# Mutations in an antibody Fv directed at a CBS domain-containing protein

A helical tryptophan stands out in the site examined here, on a CBS domain-containing protein from Oxalobacteraceae. Nearby runs a short loop of serine, threonine and glycine. The binder is an antibody Fv, and its structures and binding changes are all computed predictions, not observations.

Target: MNLATDACLAPIASLMQPLASSVTLDQTIQEVEALLAQRHVSAAPVRSTGGSLLGIITSGDLLRFHASGKDAAQVKVWEICHYRPLEVAPDVSIKEVAALMADRGIHHAVVAQDGKVEGIVSSLDFVRLVAKA

Starting design: VH: EVQLQESGPSLVKPSQTLSLTCSVTGDSSRIPEWSWIRKFPGNKLEYMGYILKDGNTYYHPSLKSRISITRDTSKNQYYLQLNSVTTEDTATYYCASGADLVWGAGTTVTVSS VL: DIVLTQSPATLSVTPGDSVSLSCRASQSVENLLHWYQQKSHESPRLLIKYASTLESGIPSRFSGSGSGTDFTLSINSVETEDFGMYFCQQSFDAPSTFGGGTKLEIK

The two are predicted to dock like this:
């Protein structure tokens, strides 16, 4: 707990991966795969046509999709994404966000303020924090 | 594919509530978002808000105090209420599907004494 | 709010001309920019989604380009059915916003 006490009081913004590329409901899974691969990220926030944060789509979702055998060019984000992702403000502490993610059993959270996405934090980001101690 | 059609009064007096209905035909069961958009005289478009499949709503900040978007999933209908209208609310109102970017035909509403 | 500025406001052309319409965003919207056509007495019709993806059923004479803040809709060899209003929309940040439109009219 020694490292976790001081480091875990910092804002989640200090740990998150900054502004991730978003996807929208109408994009195909093929397009999302290309985006995630090109940007070297494991998740993207999903936005409504109104610009609000709706969901998150992850490499885990893509894995489950491909296990179904469906055509990635024919299936759209809105068919498979996770709606209502955990959204946290940038100034919420790392400790509080870790507790929320652990309690809900989730591996990604969206860092946003008033619907404006600033980044994504993953379970690996917390692992990296611990490893640096 | 879905089709959307707006209905409601074409004339509303100032200070009254504008109520519009969006009727949806076709396979709409998987569409996650339904929106209302209006076009003012002079061709300016304003995104008013949406309702999600789970019932959550978003409203444009300038309308937040007077707008309500609701639904009746058993009738496949989506509703717009705009309270305390003024002549500045005169516009053509559209409903739209968020998933496939399809718009209804639009209904023109005039706010006038 | 993200402001989208379309130019020119009006573009007068003869059928067969090639044209470009501009949409500029006040901040980056990545590729989350869509183009619509609206003819008199009709609802808006999606032409281009995500800056450059042609919607199914739209003639190949329409194309889109750009990313970030500067976007272009191009029409190669305008046809008589192409006259009308053209709007851009950003879906990057709430509230979603539209440009003021470009009227494409016959010379």
């Amino acid at each position: 707990m020694n490292l976790a006490t001081d480091a875990c009081l910092a804002p989640i913004a200090s740990l998150m991966q900054p502004l991730a590329s978003s996807v929208t409901l109408d994009q195909t899974i093929q397009e999302v795969e290309a985006l995630l691969a090109q940007r070297h990220v494991s998740a993207a926030p999903v936005r409504s046509t109104g610009g609000s944060l709706l969901g998150i789509i992850t490499s885990g979702d893509l894995l489950r999709f491909h296990a179904s055998g469906k055509d990635a060019a024919q299936v759209k984000v809105w068919e498979i994404c996770h709606y209502r992702p955990l959204e946290v403000a940038p100034d919420v502490s790392i400790k509080e966000v870790a507790a929320l993610m652990a309690d809900r059993g989730i591996h990604h959270a969206v860092v946003a303020q008033d619907g404006k996405v600033e980044g994504i934090v993953s379970s690996l980001d917390f692992v990296r924090l611990v490893a640096k101690a | 594919e879905v089709q959307l059609q707006e209905s409601g009064p074409s004339l509303v007096k100032p200070s009254q509530t504008l109520s519009l209905t969006c009727s949806v035909t076709g396979d709409s069961s998987r569409i996650p978002e339904w929106s209302w958009i209006r076009k003012f005289p002079g061709n300016k478009l304003e995104y008013m808000g949406y309702i999600l499949k789970d019932g959550n709503t978003y409203y444009h900040p300038s309308l937040k105090s007077r707008i309500s978007i609701t639904r009746d999933t058993s009738k496949n209908q989506y509703y717009l209420q705009l309270n305390s209208v003024t002549t500045e609310d005169t516009a053509t109102y559209y409903c739209a599907s968020g998933a496939d970017l399809v718009w209804g035909a639009g209904t023109t509403v005039t706010v006038s004494s | 709010d993200i402001v989208l500025t379309q130019s020119p406001a009006t573009l007068s052309v003869t059928p067969g001309d090639s044209v470009s319409l501009s949409c500029r965003a006040s901040q980056s919207v990545e590729n989350l920019l869509h183009w619509y056509q609206q003819k008199s007495h009709e609802s808006p019709r999606l032409l281009i989604k995500y800056a450059s993806t042609l919607e199914s059923g739209i003639p190949s004479r329409f194309s889109g380009s750009g990313s970030g803040t500067d976007f272009t809709l191009s029409i190669n060899s305008v046809e008589t059915e192409d006259f009308g209003m053209y709007f851009c929309q950003q879906s990057f940040d709430a509230p979603s916003t539209f440009g003021g439109g470009t009227k494409l009219e016959i010379k």

Binder residues carry the prefix H: (heavy chain) or L: (light chain), and target residues carry none. Numbering is sequential along each chain. Each step is compared with the baseline, the best design so far.

## 1. L:Phe92Glu

L:Phe92, in CDR-L3, hydrogen-bonds to Arg47 through its backbone. With glutamate here, the predicted grip on the target is about unchanged. The bond survives, presumably because it needs no particular side chain. H:Glu33 trades its hydrogen bond to Ser48 for one to Thr49, a shift that recurs with unrelated mutations.

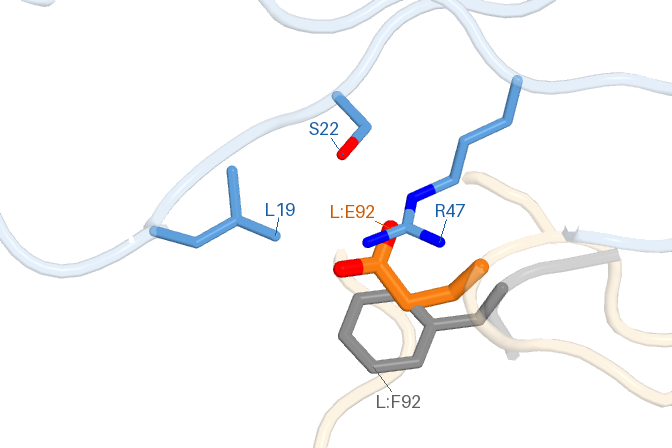
L:Phe92Glu beside Leu19, Ser22 and Arg47, with the old side chain gray, the new one orange and target residues blue, as in all close-ups. The close-ups each come from a single predicted structure, whose polar contacts are dashed; the text goes by what most predictions agree on, which may be fewer bonds.

## 2. L:Leu32Asn

L:Leu32, in CDR-L1, grazes Ser22, Thr24 and Arg47. Its replacement by asparagine appears neutral for predicted binding. Only a faint contact with Ser22 remains, suggesting that the leucine contributes little in this design.

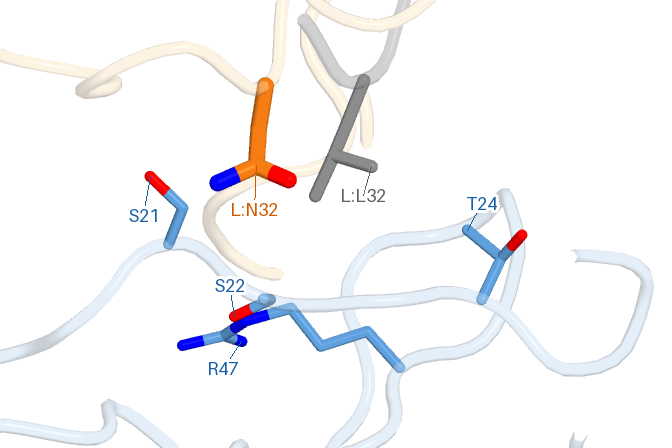
L:Leu32Asn with Ser21, Ser22, Thr24 and Arg47.

## 3. H:Glu33Asp/H:Asp100Glu

H:Glu33, in CDR-H1, lies against Leu25 and hydrogen-bonds to Ser48 and the Thr49 backbone, while H:Asp100, in CDR-H3, skims Asp26. The computed verdict on the pair is detrimental, and the baseline stays.

H:Asp33 bonds to Ser48 and Ser52 and meets Leu54, but leaves Leu25 and Thr49. H:Glu100 finds no lasting partner. The shorter reach at H:33 may be responsible, although neither mutation is tested alone.

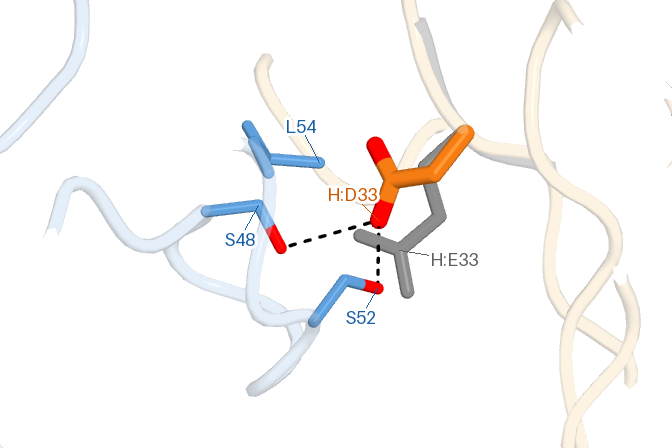
H:Glu33Asp with Ser48, Ser52 and Leu54, the old binder laid onto the new pose.

## 4. H:Glu33Tyr/H:Asp54Glu

H:Glu33 again starts out bonded to Ser48 and Thr49, and H:Asp54, in CDR-H2, forms a salt bridge with Arg84. Once both are replaced, the binder is predicted to bind far more loosely. It cannot be placed reliably on the target. A bulky ring crowding the loop is a plausible but unconfirmed cause.

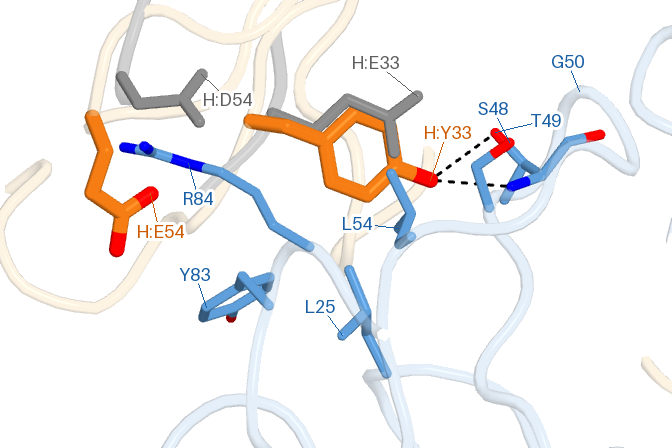
H:Glu33Tyr/H:Asp54Glu with Leu25, Ser48, Thr49, Gly50, Leu54, Tyr83 and Arg84.

## 5. L:Tyr50Ser/L:Ala94His

L:Tyr50, in CDR-L2, hydrogen-bonds to Thr24 and rests on it and Gln27. L:Ala94, in CDR-L3, touches Gly51 and Ser52 and bonds to Gly51 backbone to backbone. The pair leaves the modelled grip much as it was.

L:Ser50 makes no steady contact, and L:His94 bonds instead to the Gly50 backbone. New heavy-chain contacts with Ser48 and Thr49 may offset the losses.

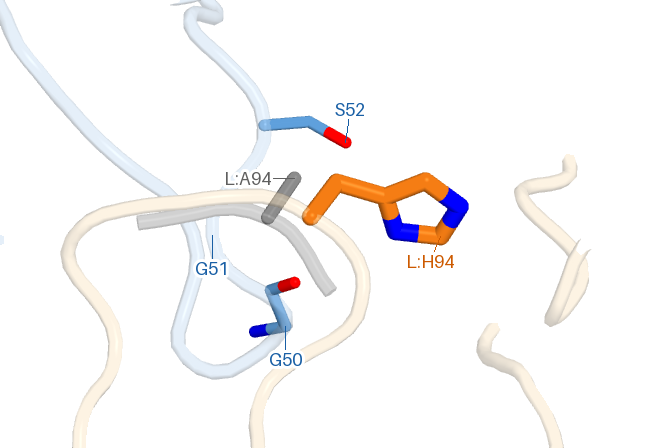
L:Ala94His with Gly50, Gly51 and Ser52.

## 6. L:Gln89Val/L:Asp93Pro

In CDR-L3, L:Gln89 hydrogen-bonds to the Thr49 backbone and L:Asp93 lies against Lys116. The double mutation amounts to a large loss in predicted binding, and no dependable pose emerges. Valine lacks a polar side chain, and proline restricts the backbone, so either could disturb how CDR-L3 meets the target loop.

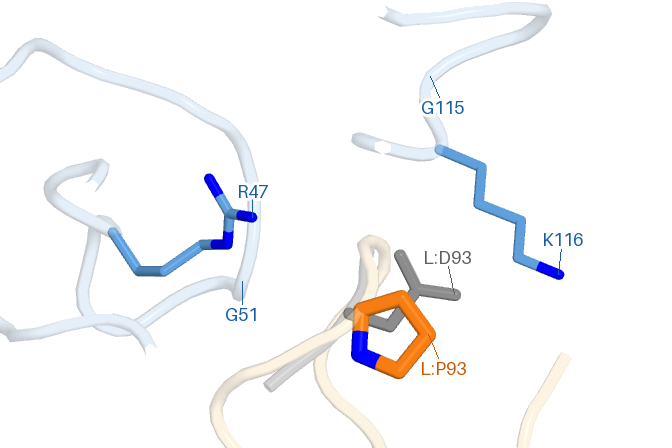
L:Asp93Pro with Arg47, Gly51, Gly115 and Lys116.

## 7. H:Tyr58Ile/H:Leu101Ile

H:Tyr58, in CDR-H2, brushes Ser52, and H:Leu101, in CDR-H3, sits against Thr49. The computed effect of the two isoleucines is inconsequential. H:Ile58 settles onto Ser52 while H:Ile101 draws back from Thr49, changes that may cancel.

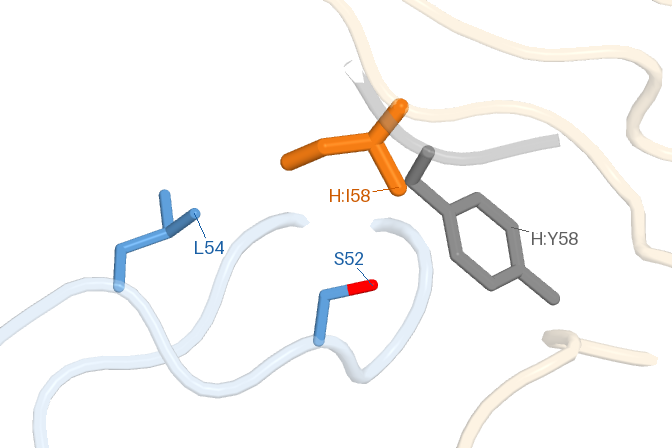
H:Tyr58Ile with Ser52 and Leu54.

## 8. H:Asp54Ser

This mutation replaces the aspartate paired with Arg84. With serine in place, the binder is expected to bind about as before. The salt bridge disappears without a substitute, so it probably adds little, as is common for charge pairs open to water.

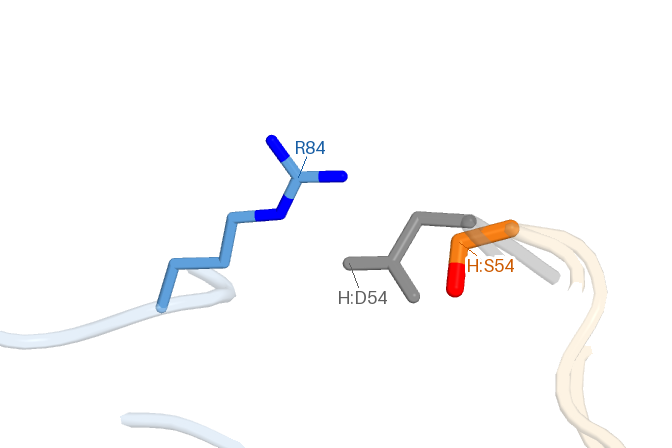
H:Asp54Ser with Arg84.

## 9. H:Ala99Leu

H:Ala99, in CDR-H3, touches Trp78. Leucine here neither tightens nor loosens the predicted grip appreciably. It contacts Asp26 instead, and the salt bridge from framework residue L:Lys49 to Asp26 is lost. The added hydrophobic bulk thus meets a charged partner, to no apparent benefit.

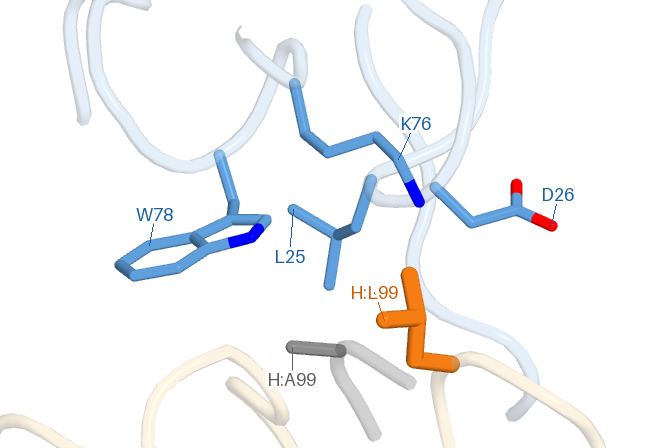
H:Ala99Leu with Leu25, Asp26, Lys76 and Trp78.

## 10. H:Ile31Asn/L:Pro95Tyr

H:Ile31, in CDR-H1, lightly touches Trp78, as L:Pro95, in CDR-L3, does Gly50. Together the mutations represent a loss for predicted binding. H:Asn31 has no stable contact, L:Tyr95 stays marginal, and H:Arg30 leaves Trp78 for the Gln74 backbone. These modest changes do not clearly explain the result, though the original residues may support their loops' shapes.

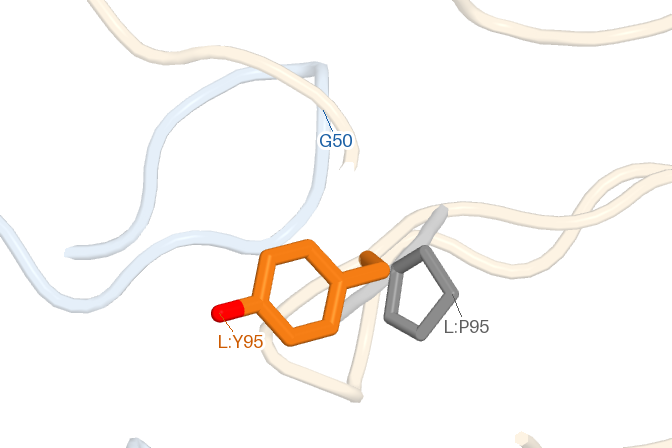
L:Pro95Tyr with Gly50.

## 11. L:Asp93Glu

The aspartate lying against Lys116 is lengthened by one methylene. The modelled consequence for binding is negligible. L:Glu93 only skims Arg47, Gly50, Gly51 and Lys116, and forms no salt bridge despite the nearby positive charges.

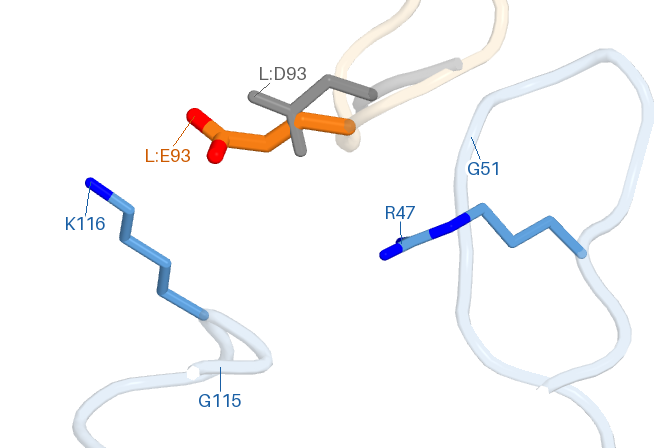
L:Asp93Glu with Arg47, Gly51, Gly115 and Lys116.

## 12. L:Ser96Asn

L:Ser96, in CDR-L3, hydrogen-bonds to the Thr49 backbone, rests on Gly50 and bonds to it backbone to backbone. With asparagine substituted, the binder is predicted to bind more loosely.

L:Asn96 keeps the Thr49 bond and still touches Gly50, but the backbone bond to Gly50 is gone. Contacts from L:Gln89, L:Lys49 and H:Ala99 also lapse. The larger side chain probably prevents a close approach to the loop.

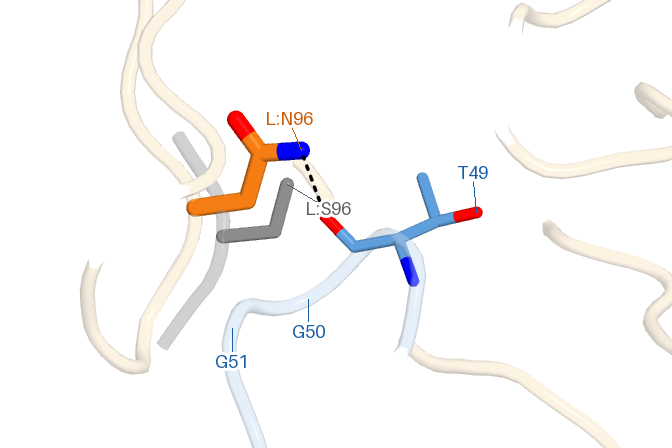
L:Ser96Asn with Thr49, Gly50 and Gly51.

## 13. H:Leu52Phe/L:Asp93Gln

H:Leu52, in CDR-H2, contacts Leu54, and L:Asp93 contacts Lys116. The pair tightens the predicted grip and becomes the baseline.

H:Phe52 spans Leu54 and Tyr83, while L:Gln93 keeps the Lys116 contact. H:Lys53 now meets Trp78, and L:Tyr50 bonds to Asp26. An aromatic ring covering more hydrophobic surface is a reasonable explanation, but the two contributions cannot be separated.

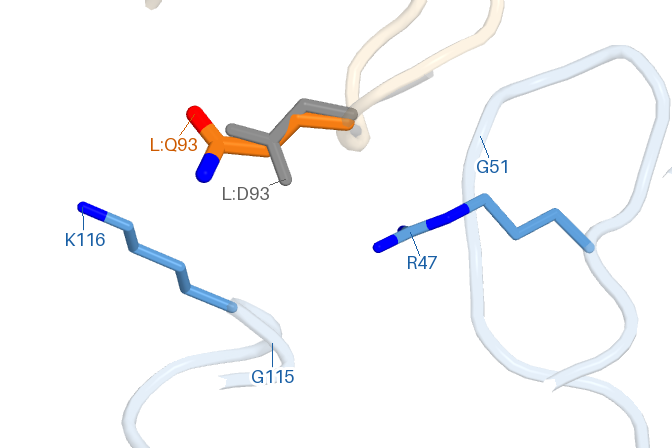
L:Asp93Gln with Arg47, Gly51, Gly115 and Lys116.

## 14. L:Phe92Trp

In the new baseline, L:Phe92 touches Leu19 as well as bonding to Arg47. Tryptophan proves a gain for predicted binding and is carried forward.

The indole keeps both contacts and extends over Ser21 and Ser22. L:Glu30 shifts from Ser21 to Ala20 and forms a salt bridge with Arg39. Since glutamate at L:92 was neutral in step 1, the phenyl ring seemingly offered little, whereas the larger ring covers enough surface to matter.

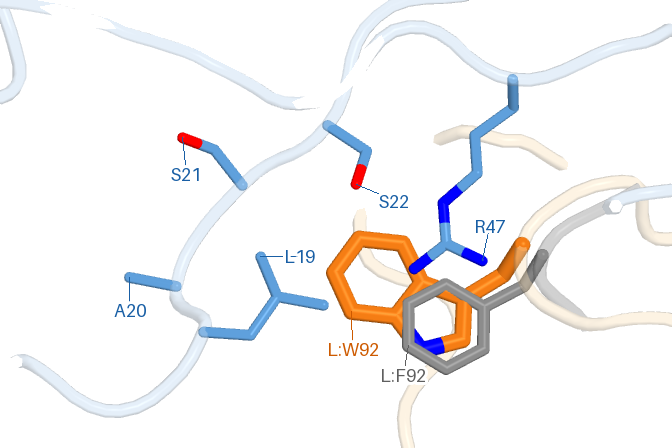
L:Phe92Trp with Leu19, Ala20, Ser21, Ser22 and Arg47.

## 15. L:Glu30Asp/L:Tyr50Arg

L:Glu30, in CDR-L1, touches Ala20 and pairs with Arg39, while L:Tyr50 engages Thr24 and Gln27. The computed verdict is beneficial, and both mutations enter the baseline.

L:Asp30 leaves Ala20 but retains Arg39. L:Arg50 preserves the Thr24 and Gln27 contacts and adds salt bridges to Asp26 and Glu31. H:Ser35 and H:Tyr47 also gain hydrogen bonds to Thr49. Serine at L:50 was tolerated in step 5, so the likely advantage is new charge pairing with this acidic patch, though arginine is not tested alone.

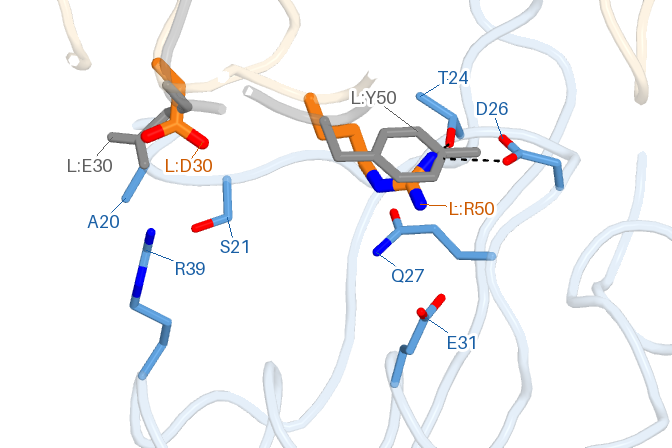
L:Glu30Asp/L:Tyr50Arg with Ala20, Ser21, Thr24, Asp26, Gln27, Glu31 and Arg39.

## 16. L:Leu32Phe/L:Ser91Glu

L:Leu32 now lies firmly against Ser22, Thr24 and Arg47, and L:Ser91, in CDR-L3, against Thr49. With both replaced, the binder is expected to bind more loosely, so the baseline is retained.

L:Phe32 additionally reaches Val23, and L:Glu91 reaches Thr24. However, L:Asp30 loses Arg39, L:Arg50 no longer rests on Thr24, and L:Gln89 loses its Thr49 bond. The larger side chains may displace their neighbours, and the glutamate may be costly to bury.

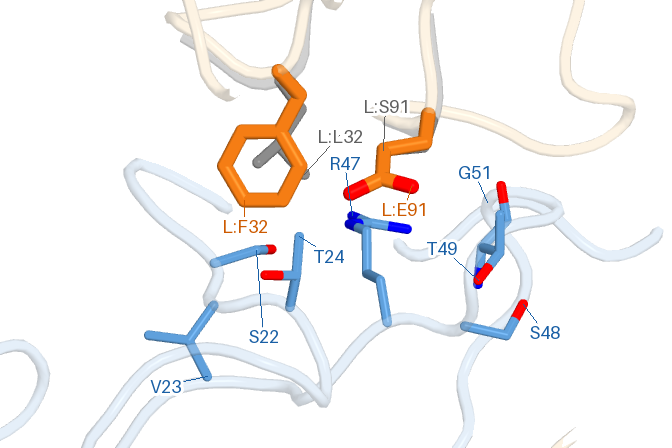
L:Leu32Phe/L:Ser91Glu with Ser22, Val23, Thr24, Arg47, Ser48, Thr49 and Gly51.

## 17. H:Arg30Asn

H:Arg30, in CDR-H1, forms a salt bridge with Glu79. Asparagine leaves the modelled grip essentially unchanged and is not adopted. It merely brushes Trp78, and the bonds from H:Ser35 and H:Tyr47 to Thr49 disappear. These interactions and the salt bridge therefore seem dispensable.

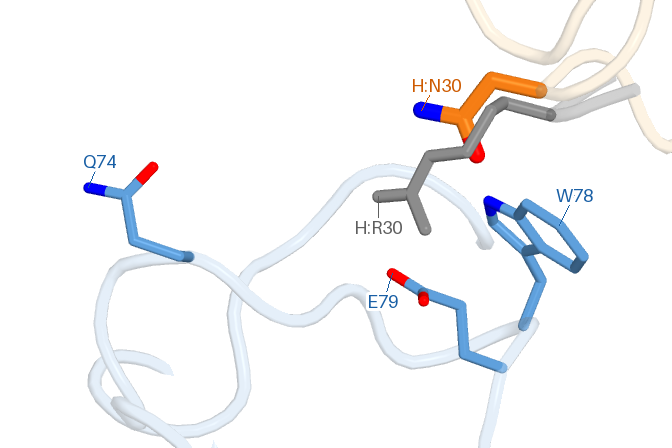
H:Arg30Asn with Gln74, Trp78 and Glu79.

## The resulting design

The best design is that of step 15, carrying H:Leu52Phe/L:Glu30Asp/L:Tyr50Arg/L:Phe92Trp/L:Asp93Gln. It is predicted to bind far better than the start, with a confidently modelled interface.

Final design: VH: EVQLQESGPSLVKPSQTLSLTCSVTGDSSRIPEWSWIRKFPGNKLEYMGYIFKDGNTYYHPSLKSRISITRDTSKNQYYLQLNSVTTEDTATYYCASGADLVWGAGTTVTVSS VL: DIVLTQSPATLSVTPGDSVSLSCRASQSVDNLLHWYQQKSHESPRLLIKRASTLESGIPSRFSGSGSGTDFTLSINSVETEDFGMYFCQQSWQAPSTFGGGTKLEIK

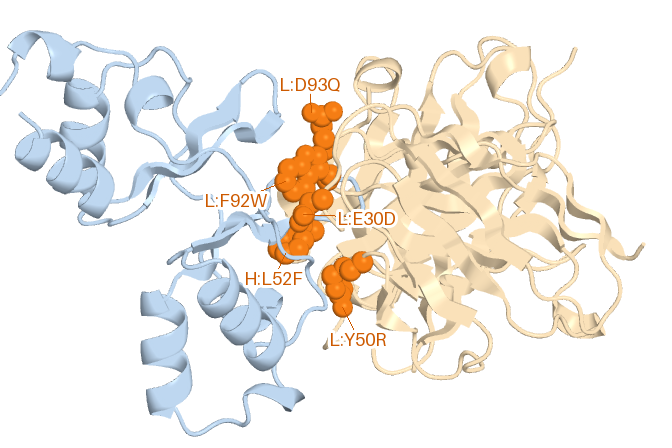
The whole final complex, with the target pale blue, the binder pale orange and side chains that differ from the start as orange spheres.

## What the target asks of a binder

The predictions favor a close fit around the loop from Ser48 to Ser52, with glutamate at H:33, glutamine at L:89 and small serines at L:91 and L:96. Of these, only L:96 is tested alone. Around that core they favor tryptophan at L:92, covering Leu19 through Ser22. On the evidence of paired mutations, they also favor phenylalanine at H:52 against Leu54 and Tyr83, and arginine at L:50 facing Asp26 and Glu31.

The salt bridges to Glu79 and Arg84 appear optional, as does negative charge at L:93. The predictions disfavor enlarging L:Ser96, and they counsel caution over resizing H:Glu33, crowding L:32 and L:91 together, or adding or removing proline in CDR-L3.